This site on an IrrE N-terminal-like domain-containing protein from Nocardioidaceae poses a mixed chemical problem. Its helices and loops present nonpolar side chains and exposed backbone alongside arginines and glutamates, so a binder has to cover oily surface while accommodating charges of both signs.

Target sequence: MIDPWRRLRALPGWELRWHSPQDDPDLGFTLFDEKVVSLRTDLTWEERRCTALHECLHAEWGPTLSGVLEERQELRVRRETARLLLPSIDDVADALAWALSLEEAAAELLVDAGVLRDRLRWLEPAERRHLRRRAGRAA

Starting antibody Fv: VH: QITLKESGPTLVKPTQTLTLTCTVSGFLLNYSYINWIRQPPGKALEWLGVINSKDLKYYNAAFMSRLTITKDNSKNQVVLTMNNMDPVDTATYYCARIDLLEALSAFDYWGQGTLVTVSS VL: DIQMTQSPSSLSASVGDRVTITCKASQDVSVELAWYQQKPGKAPKLLIYDASYRATGVPDRFSGSGYGTDFTFTISSLQPEDIATYFCQQGLNGITTFGQGTKLEIK

Backbone model:
């Protein structure tokens, strides 16, 4: 299981800070000039873990200057965050089989629902075929 | 082709027990959750409950004392049982699915609906 | 219970008009908000899921936006076949609540 906190501590010169939702509504943010990752104080355990990794990846990958490039990098960071936190597609399938909701499955997988949704939306074609065969629908 | 079909239509008398069967085809129940939803004439939709692939169930608190949802995977059927029917329970009843593999939290396929009339 | 409040309750517009319907949740539902079209005597049809994604086969004129508690559904250019009632729906934690509906008529 990936440890976002160890990965964040391994960033040379970077500092973890915390902010209130009144100061900034974003769950987390990365300040490249100051080398700061900041997380919001009112996050759930799963949200903190997922947001920490998300901001850590922004810090590792560096800033962008264009709005279009920023949007593309945000999607790449979301995709990589979900794949790092949920590397086993079979574990995802098991959680979905037992859950009553996406939120319950995400909690079982120790992620927030957004990360689980991202993982499922960006399945690779081979992964999708694998899950269909596993469910007994491969023709 | 994905389909859901409710049994009926049904006429019941007050205090009787309603039993409806939703027959599904074109998909397996492994990652599909079947929900029951009703709509009184001219009124909003009301969610009744859900059953997952492992027979775990969750019911609307307003109905949970009278409501049972079961399924039989070998027959591709989900069954709604509702006790102590009252004229206010007159509605069109739908079964509908959620497919969690597609990251949906919404009902992508619905049955055509079946009218349940509760009257003396 | 999470309550969903739609506005307006009814609406009359001309072909080609831009139509906007709003839905407010009593609690934060993140992106777990869907929009349905229901024509008289028919089952609802899913149009928008996760606040902003069109379901398969849904025309481009239908769109949605929003996050948290405030959501908007838009028909960019109303067509005659769009006469229907439109509902929002939230599904947070596997518990479903529907809005009361907006009846759309064409002048």
């Amino acid at each position: 299981m990936i440890d976002p906190w160890r990965r964040l501590r391994a960033l040379p010169g970077w500092e973890l800070r915390w902010h209130s939702p009144q100061d900034d509504p974003d769950l987390g943010f990365t300040l490249f000039d100051e080398k700061v990752v900041s997380l919001r104080t009112d996050l759930t355990w799963e949200e903190r873990r997922c947001t920490a990794l998300h901001e850590c990846l922004h810090a590792e990958w560096g800033p962008t200057l264009s709005g279009v490039l920023e949007e593309r990098q945000e999607l790449r960071v979301r995709r990589e965050t979900a794949r790092l936190l949920l590397p086993s597609i079979d574990d995802v399938a098991d959680a979905l089989a037992w859950a009553l909701s996406l939120e319950e499955a995400a909690a079982e997988l120790l992620v927030d629902a957004g990360v689980l949704r991202d993982r499922l939306r960006w399945l690779e074609p081979a992964e999708r075929r694998h899950l269909r065969r596993r469910a007994g629908r491969a023709a | 082709q994905i389909t859901l079909k409710e049994s009926g239509p049904t006429l019941v008398k007050p205090t009787q027990t309603l039993t409806l069967t939703c027959t599904v085809s074109g998909f397996l129940l492994n990652y599909s959750y079947i929900n029951w939803i009703r709509q009184p004439p001219g009124k909003a939709l009301e969610w009744l409950g859900v059953i997952n692939s492992k027979d775990l169930k969750y019911y609307n608190a307003a109905f949970m004392s009278r409501l049972t949802i079961t399924k039989d995977n070998s027959k591709n059927q989900v069954v709604l049982t509702m006790n102590n029917m009252d004229p206010v329970d007159t509605a069109t009843y739908y079964c509908a699915r959620i497919d969690l593999l597609e990251a949906l939290s919404a009902f992508d396929y619905w049955g055509q609906g079946t009218l349940v009339t509760v009257s003396s | 219970d999470i309550q969903m409040t739609q506005s307006p309750s009814s609406l009359s517009a001309s072909v080609g008009d831009r139509v906007t319907i709003t839905c407010k949740a009593s609690q934060d539902v993140s992106v777990e908000l869907a929009w349905y079209q229901q024509k008289p005597g028919k089952a609802p049809k899913l149009l928008i899921y996760d606040a902003s994604y069109r379901a398969t086969g849904v025309p481009d004129r239908f769109s949605g936006s929003g996050y948290g508690t405030d959501f908007t559904f838009t028909i960019s250019s109303l067509q005659p076949e769009d006469i229907a009632t439109y509902f929002c729906q939230q599904g947070l934690n596997g518990i479903t609540t529907f809005g009361q509906g907006t009846k759309l008529e064409i002048k």

All structures and binding outcomes here come from computation, and none has been measured. Antibody residues are marked HC (heavy chain) or LC (light chain) and numbered sequentially along each chain; unmarked residues belong to the target. Each variant is made from, and compared with, the running best, initially the starting antibody.

## Variant 1

Problem: How does LC Glu32Asn, in CDR-L1, fare?

Solution: It ranks far better and becomes the running best. LC Glu32 forms a salt bridge with Arg117 but also lies near the negative Glu103, while the neutral asparagine only grazes both. Relief from repulsion probably outweighs the lost bridge. Elsewhere, HC Tyr31 gains a hydrogen bond to Arg134.

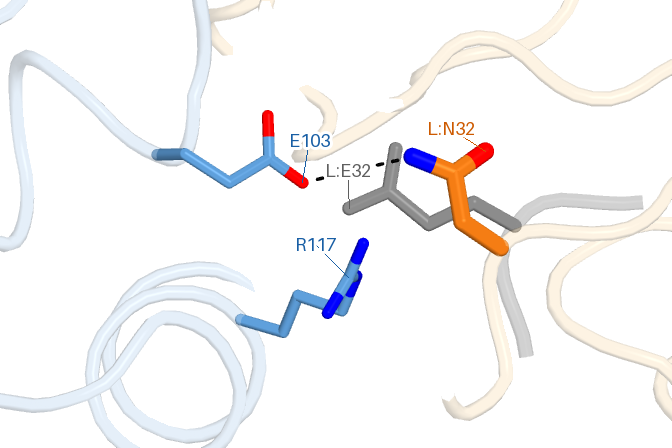
LC Glu32Asn, with the old side chain in gray, the new one in orange, and target residues Glu103 and Arg117 in blue. Each close-up shows one of several predicted models, with close polar atoms joined by dashes; the text follows the consensus of the predictions, so the two can differ.

## Variant 2

Problem: What does LC Tyr53Phe do in CDR-L2?

Solution: Predicted binding is reduced, and the mutation is dropped. Both rings rest against Arg121, so the contacts do not explain why removing the hydroxyl costs anything.

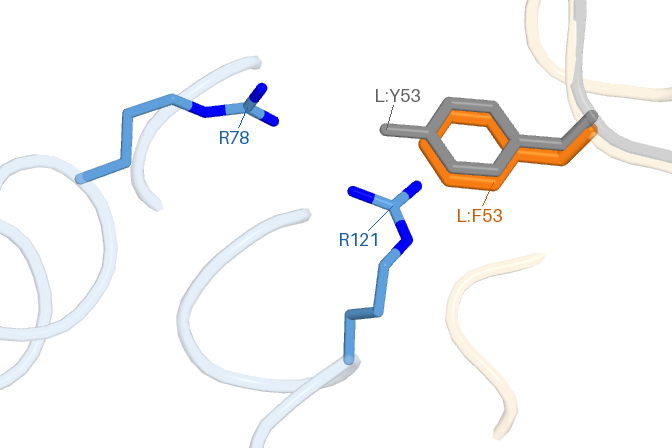
LC Tyr53Phe with target residues Arg78 and Arg121.

## Variant 3

Problem: What follows from LC Tyr53Ile + LC Leu92Ile, in CDR-L2 and CDR-L3?

Solution: Predicted binding is essentially unchanged, and neither is kept. LC Ile53 hardly reaches Arg121, where the tyrosine packs, while LC Ile92 preserves the contact with Glu103. HC Tyr31 loses its bond to Arg134. In this pairing, at least, LC Tyr53 is replaceable.

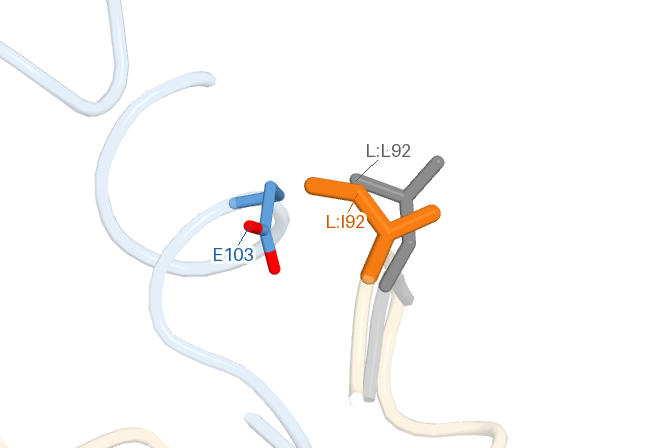
LC Leu92Ile with target residue Glu103.

## Variant 4

Problem: How does LC Val31Trp + LC Asn32Asp, in CDR-L1, compare?

Solution: The modelled interaction gets weaker, so the running best stands. LC Asp32 restores both the salt bridge to Arg117 and the negative charge near Glu103. LC Trp31 trades a marginal contact with Arg117 for one with Arg78. Renewed repulsion would fit variant 1, but the tryptophan or accompanying shifts in CDR-H3 contacts could contribute.

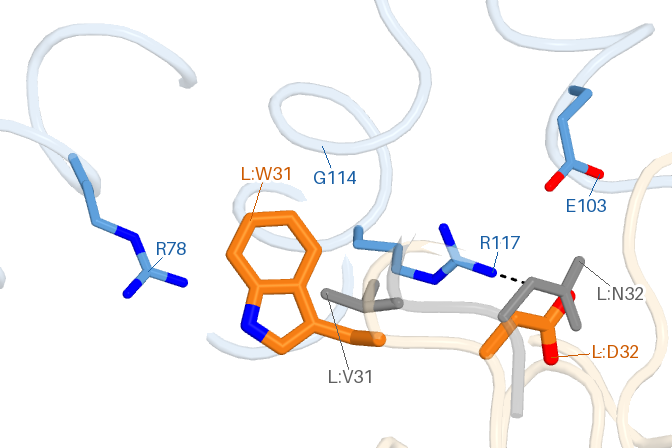
LC Val31Trp + LC Asn32Asp with target residues Arg78, Glu103 and Arg117.

## Variant 5

Problem: What is the effect of LC Asn93Tyr + LC Gly94Ile in CDR-L3?

Solution: This is a far poorer predicted binder and is discarded. Beforehand, the backbone of LC Asn93 hydrogen-bonds to Glu103, and LC Gly94 skims Leu100, Ser101 and Glu103. Afterwards, the antibody cannot be placed reliably on the target. Added bulk or lost glycine flexibility may disrupt the loop, though neither mutation can be singled out.

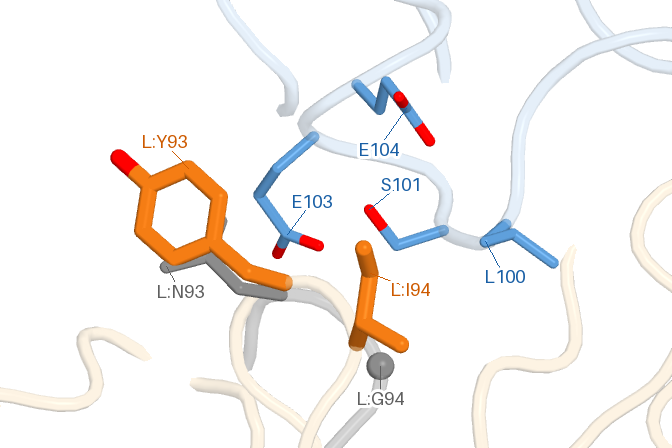
LC Asn93Tyr + LC Gly94Ile with target residues Leu100, Ser101, Glu103 and Glu104.

## Variant 6

Problem: Where does LC Leu92Asn, in CDR-L3, rank?

Solution: It ranks worse and is set aside. Leucine lies against Glu103, whereas asparagine makes little contact. Since isoleucine also maintains that packing, a nonpolar side chain probably suits the carbon stem of this glutamate.

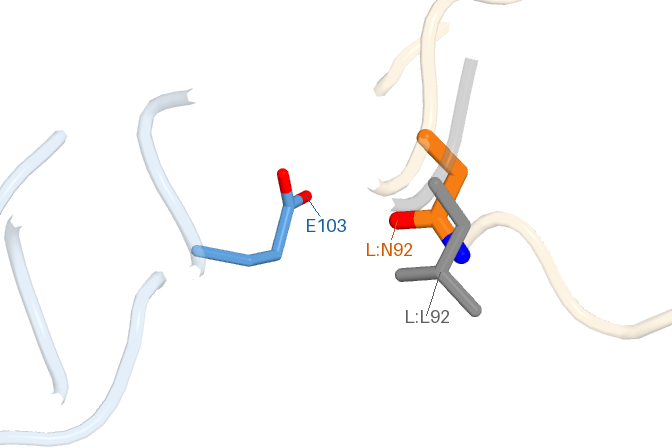
LC Leu92Asn with target residue Glu103.

## Variant 7

Problem: What happens with LC Thr96Phe in CDR-L3?

Solution: It ranks about the same and is not kept. Neither side chain engages the target consistently, which may explain why the added ring matters little.

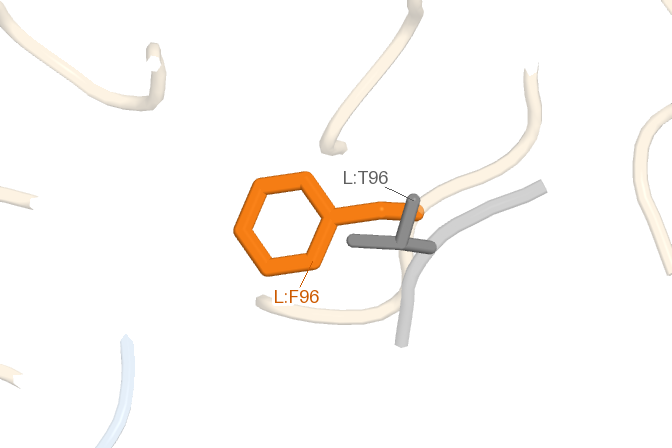
LC Thr96Phe, with no target residue near enough to draw.

## Variant 8

Problem: How does HC Tyr31Lys, in CDR-H1, fare?

Solution: It is expected to be a much weaker binder and is rejected. Tyrosine covers Ala93, Leu96, Ala97 and Ala135 and hydrogen-bonds to Arg134; lysine retains only the contact with Ala135. A flexible, charged chain seems a poor substitute for a broad ring on this nonpolar helical patch.

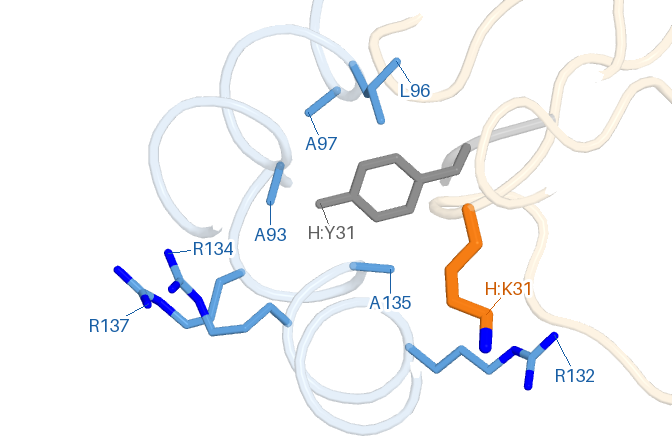
HC Tyr31Lys with target residues including Ala93, Leu96, Ala97, Arg134 and Ala135.

## Variant 9

Problem: What does HC Leu56Arg + HC Tyr58Leu do in CDR-H2?

Solution: Predicted binding is improved, and both mutations enter the running best. The original residues each pack against Leu100. HC Arg56 keeps that contact, lies against Trp98, hydrogen-bonds to its backbone and forms a salt bridge with Glu104, while HC Leu58 only brushes Leu100. The arginine's contacts look favorable, but this pair cannot show which mutation is responsible.

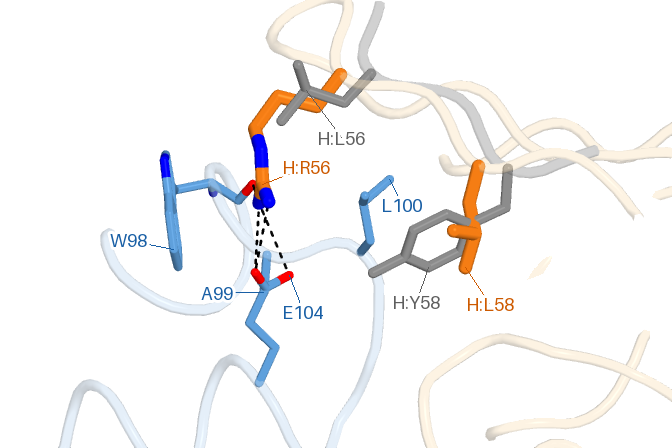
HC Leu56Arg + HC Tyr58Leu with target residues Trp98, Ala99, Leu100 and Glu104.

## Variant 10

Problem: What follows from HC Leu101Ile in CDR-H3?

Solution: Predicted binding is about the same, so leucine stays. Both isomers sit against Leu131 and Arg132, suggesting that this surface accepts either branching pattern.

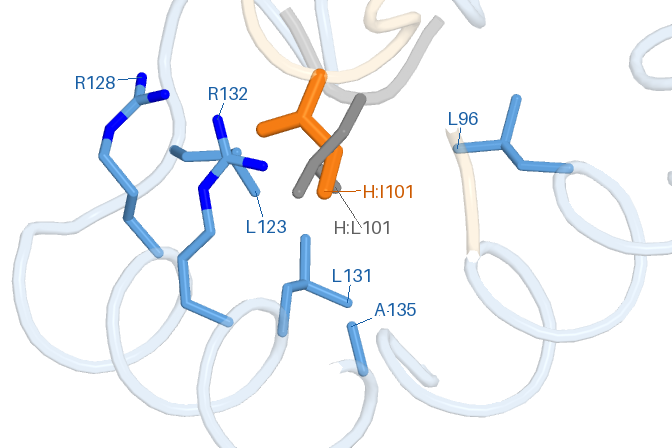
HC Leu101Ile with target residues including Arg128, Leu131 and Arg132.

## Variant 11

Problem: How does HC Tyr33Leu, in CDR-H1, compare?

Solution: It is a better predicted binder and becomes the running best. Tyrosine hydrogen-bonds to the backbone of Leu96 and Ala99 and packs against Ala99 and Leu100; leucine keeps only the Leu100 contact. Elsewhere, HC Tyr31 regains its bond to Arg134, lost in variant 9, and HC Asp99 pairs with Arg137, although HC Arg97 also nears that positive charge and salt bridges to Arg121 and Arg132 disappear. The smaller residue may let the interface settle differently, but the contacts offer no clear explanation.

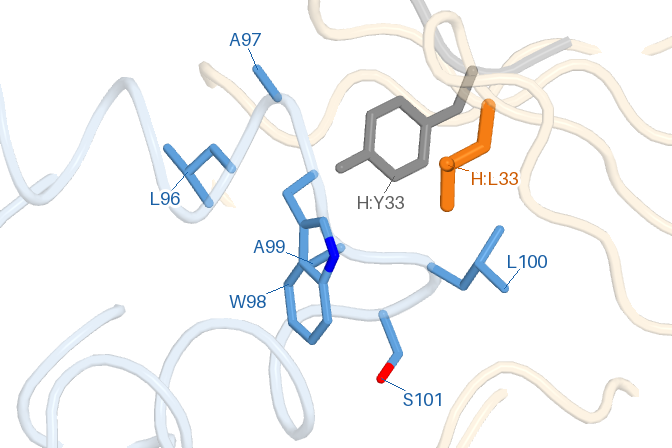
HC Tyr33Leu with target residues including Leu96, Ala99 and Leu100.

## Variant 12

Problem: What is the effect of HC Asn52Ser in CDR-H2?

Solution: The modelled interaction holds roughly steady, and asparagine is retained. It hydrogen-bonds to the backbone of Trp98 and Ala99 and contacts Leu100, all of which serine scarcely reaches. A regained bond from HC Ser53 to the Ala97 backbone may compensate.

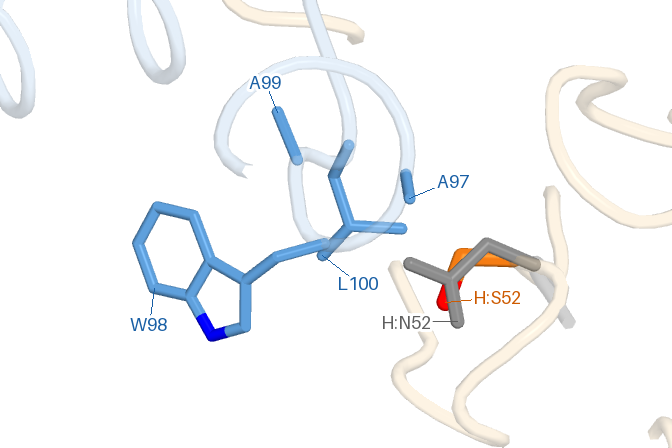
HC Asn52Ser with target residues Ala97, Trp98, Ala99 and Leu100.

## Variant 13

Problem: Where does HC Leu58Pro + HC Leu100Tyr, in CDR-H2 and CDR-H3, rank?

Solution: It ranks worse, and both are dropped. HC Pro58 still touches the target's Leu100. HC Tyr100 keeps the leucine's packing against Leu96, Ser101 and Leu102, though not Ala99, and adds hydrogen bonds to the backbone of Ala99 and Ser101. Meanwhile, HC Tyr31 loses Ala97 and Arg134. Proline may strain its strand, or the larger ring may displace neighbors; these effects cannot be separated here.

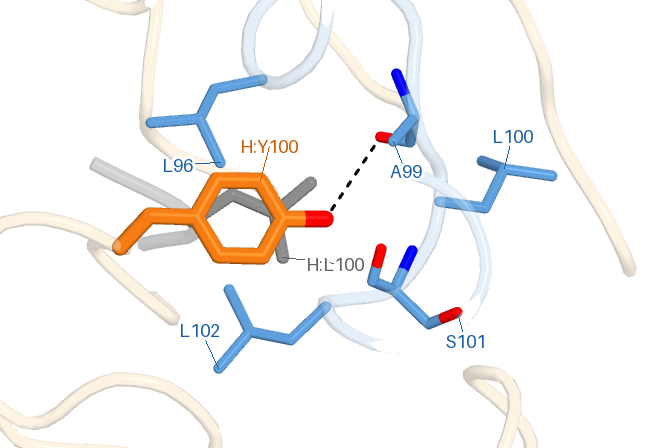
HC Leu100Tyr with target residues Leu96, Ala99, Ser101 and Leu102.

## Variant 14

Problem: What happens with LC Asn93Lys in CDR-L3?

Solution: Predicted binding is effectively unchanged, and the running best stays. Lysine adds packing against Glu103 and preserves the hydrogen bond to it. That bond uses the antibody's backbone, which probably explains why this swap is tolerated.

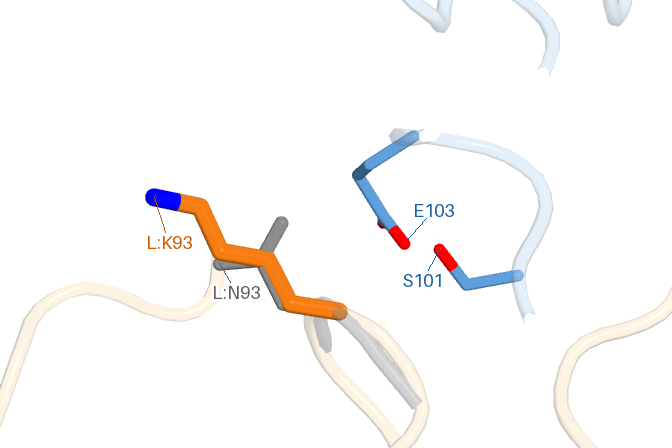
LC Asn93Lys with target residues Ser101 and Glu103.

## Variant 15

Problem: What does HC Tyr31Phe do in CDR-H1?

Solution: It is a comparable predicted binder and is not adopted. Phenylalanine covers the same nonpolar patch and leans on Arg134 instead of hydrogen-bonding to it. Taken with the lysine result, this suggests that the ring matters more than the hydroxyl.

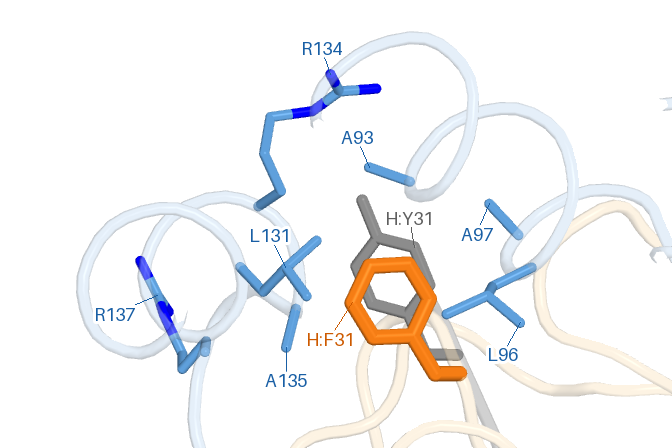
HC Tyr31Phe with target residues including Ala93, Leu96, Ala97, Arg134 and Ala135.

## Variant 16

Problem: How does HC Asn30Gln, in CDR-H1, fare?

Solution: It ranks about level and is left out. The longer glutamine packs against Ala97 and Ala135, which asparagine merely grazes. However, HC Tyr31 loses its contacts with Ala97 and Arg134, so gains and losses may cancel.

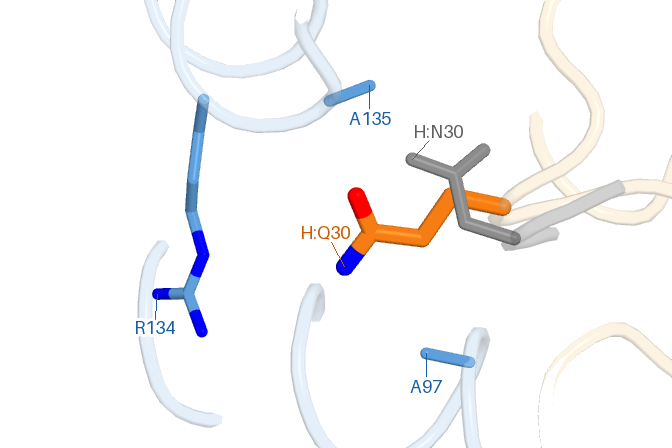
HC Asn30Gln with target residues Ala97, Arg134 and Ala135.

## Variant 17

Problem: What follows from HC Arg56Leu in CDR-H2?

Solution: Predicted binding is about the same, so arginine remains. Leucine keeps the packing against Trp98 and Leu100 but gives up the backbone hydrogen bond and the Glu104 salt bridge. Those polar contacts appear dispensable, perhaps offset as HC Lys54 regains Trp98 and LC Asp50 regains Arg121. This hints that HC Tyr58Leu contributes in variant 9, although the background now differs.

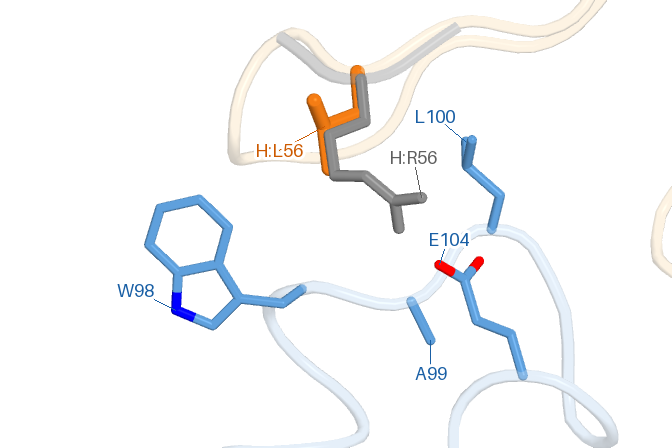
HC Arg56Leu with target residues Trp98, Ala99, Leu100 and Glu104.

## What this target wants

The overall best is variant 11, which carries HC Tyr33Leu + HC Leu56Arg + HC Tyr58Leu + LC Glu32Asn. It ranks far better than the start, and its interface is predicted with confidence.

Final antibody: VH: QITLKESGPTLVKPTQTLTLTCTVSGFLLNYSLINWIRQPPGKALEWLGVINSKDRKLYNAAFMSRLTITKDNSKNQVVLTMNNMDPVDTATYYCARIDLLEALSAFDYWGQGTLVTVSS VL: DIQMTQSPSSLSASVGDRVTITCKASQDVSVNLAWYQQKPGKAPKLLIYDASYRATGVPDRFSGSGYGTDFTFTISSLQPEDIATYFCQQGLNGITTFGQGTKLEIK

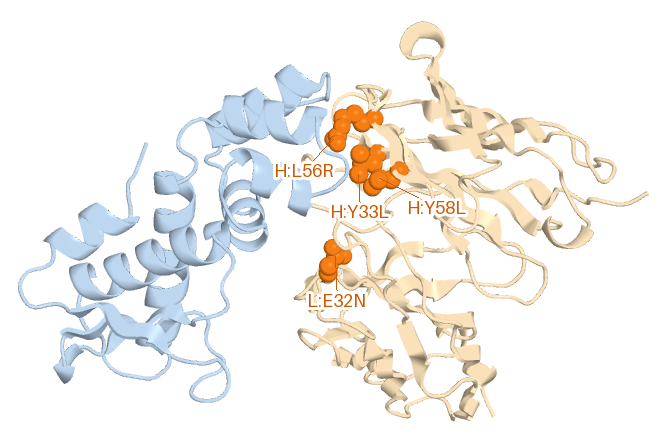
The whole final complex, with the target in pale blue, the antibody in pale orange and side chains that differ from the start as orange spheres.

The predictions favor an aromatic ring at HC 31 over Ala93, Leu96, Ala97 and Ala135. Around the target's Leu100, they favor leucine over tyrosine at HC 33, and possibly at HC 58, with either arginine or leucine at HC 56. In CDR-H3, the best design uses aliphatic packing at HC 100 and HC 101. Its salt bridges run from HC Asp99 to Arg137, HC Glu102 to Arg128 and LC Asp50 to Arg117, though no variant tests these directly.

Near Glu103, the predictions favor neutral asparagine at LC 32, a branched nonpolar residue at LC 92 and an intact backbone hydrogen bond from LC 93. They disfavor an acid at LC 32, lysine at HC 31, asparagine at LC 92 and phenylalanine at LC 53. The combinations they argue against are HC Leu58Pro + HC Leu100Tyr and, most strongly, bulky residues at LC 93 and LC 94 together.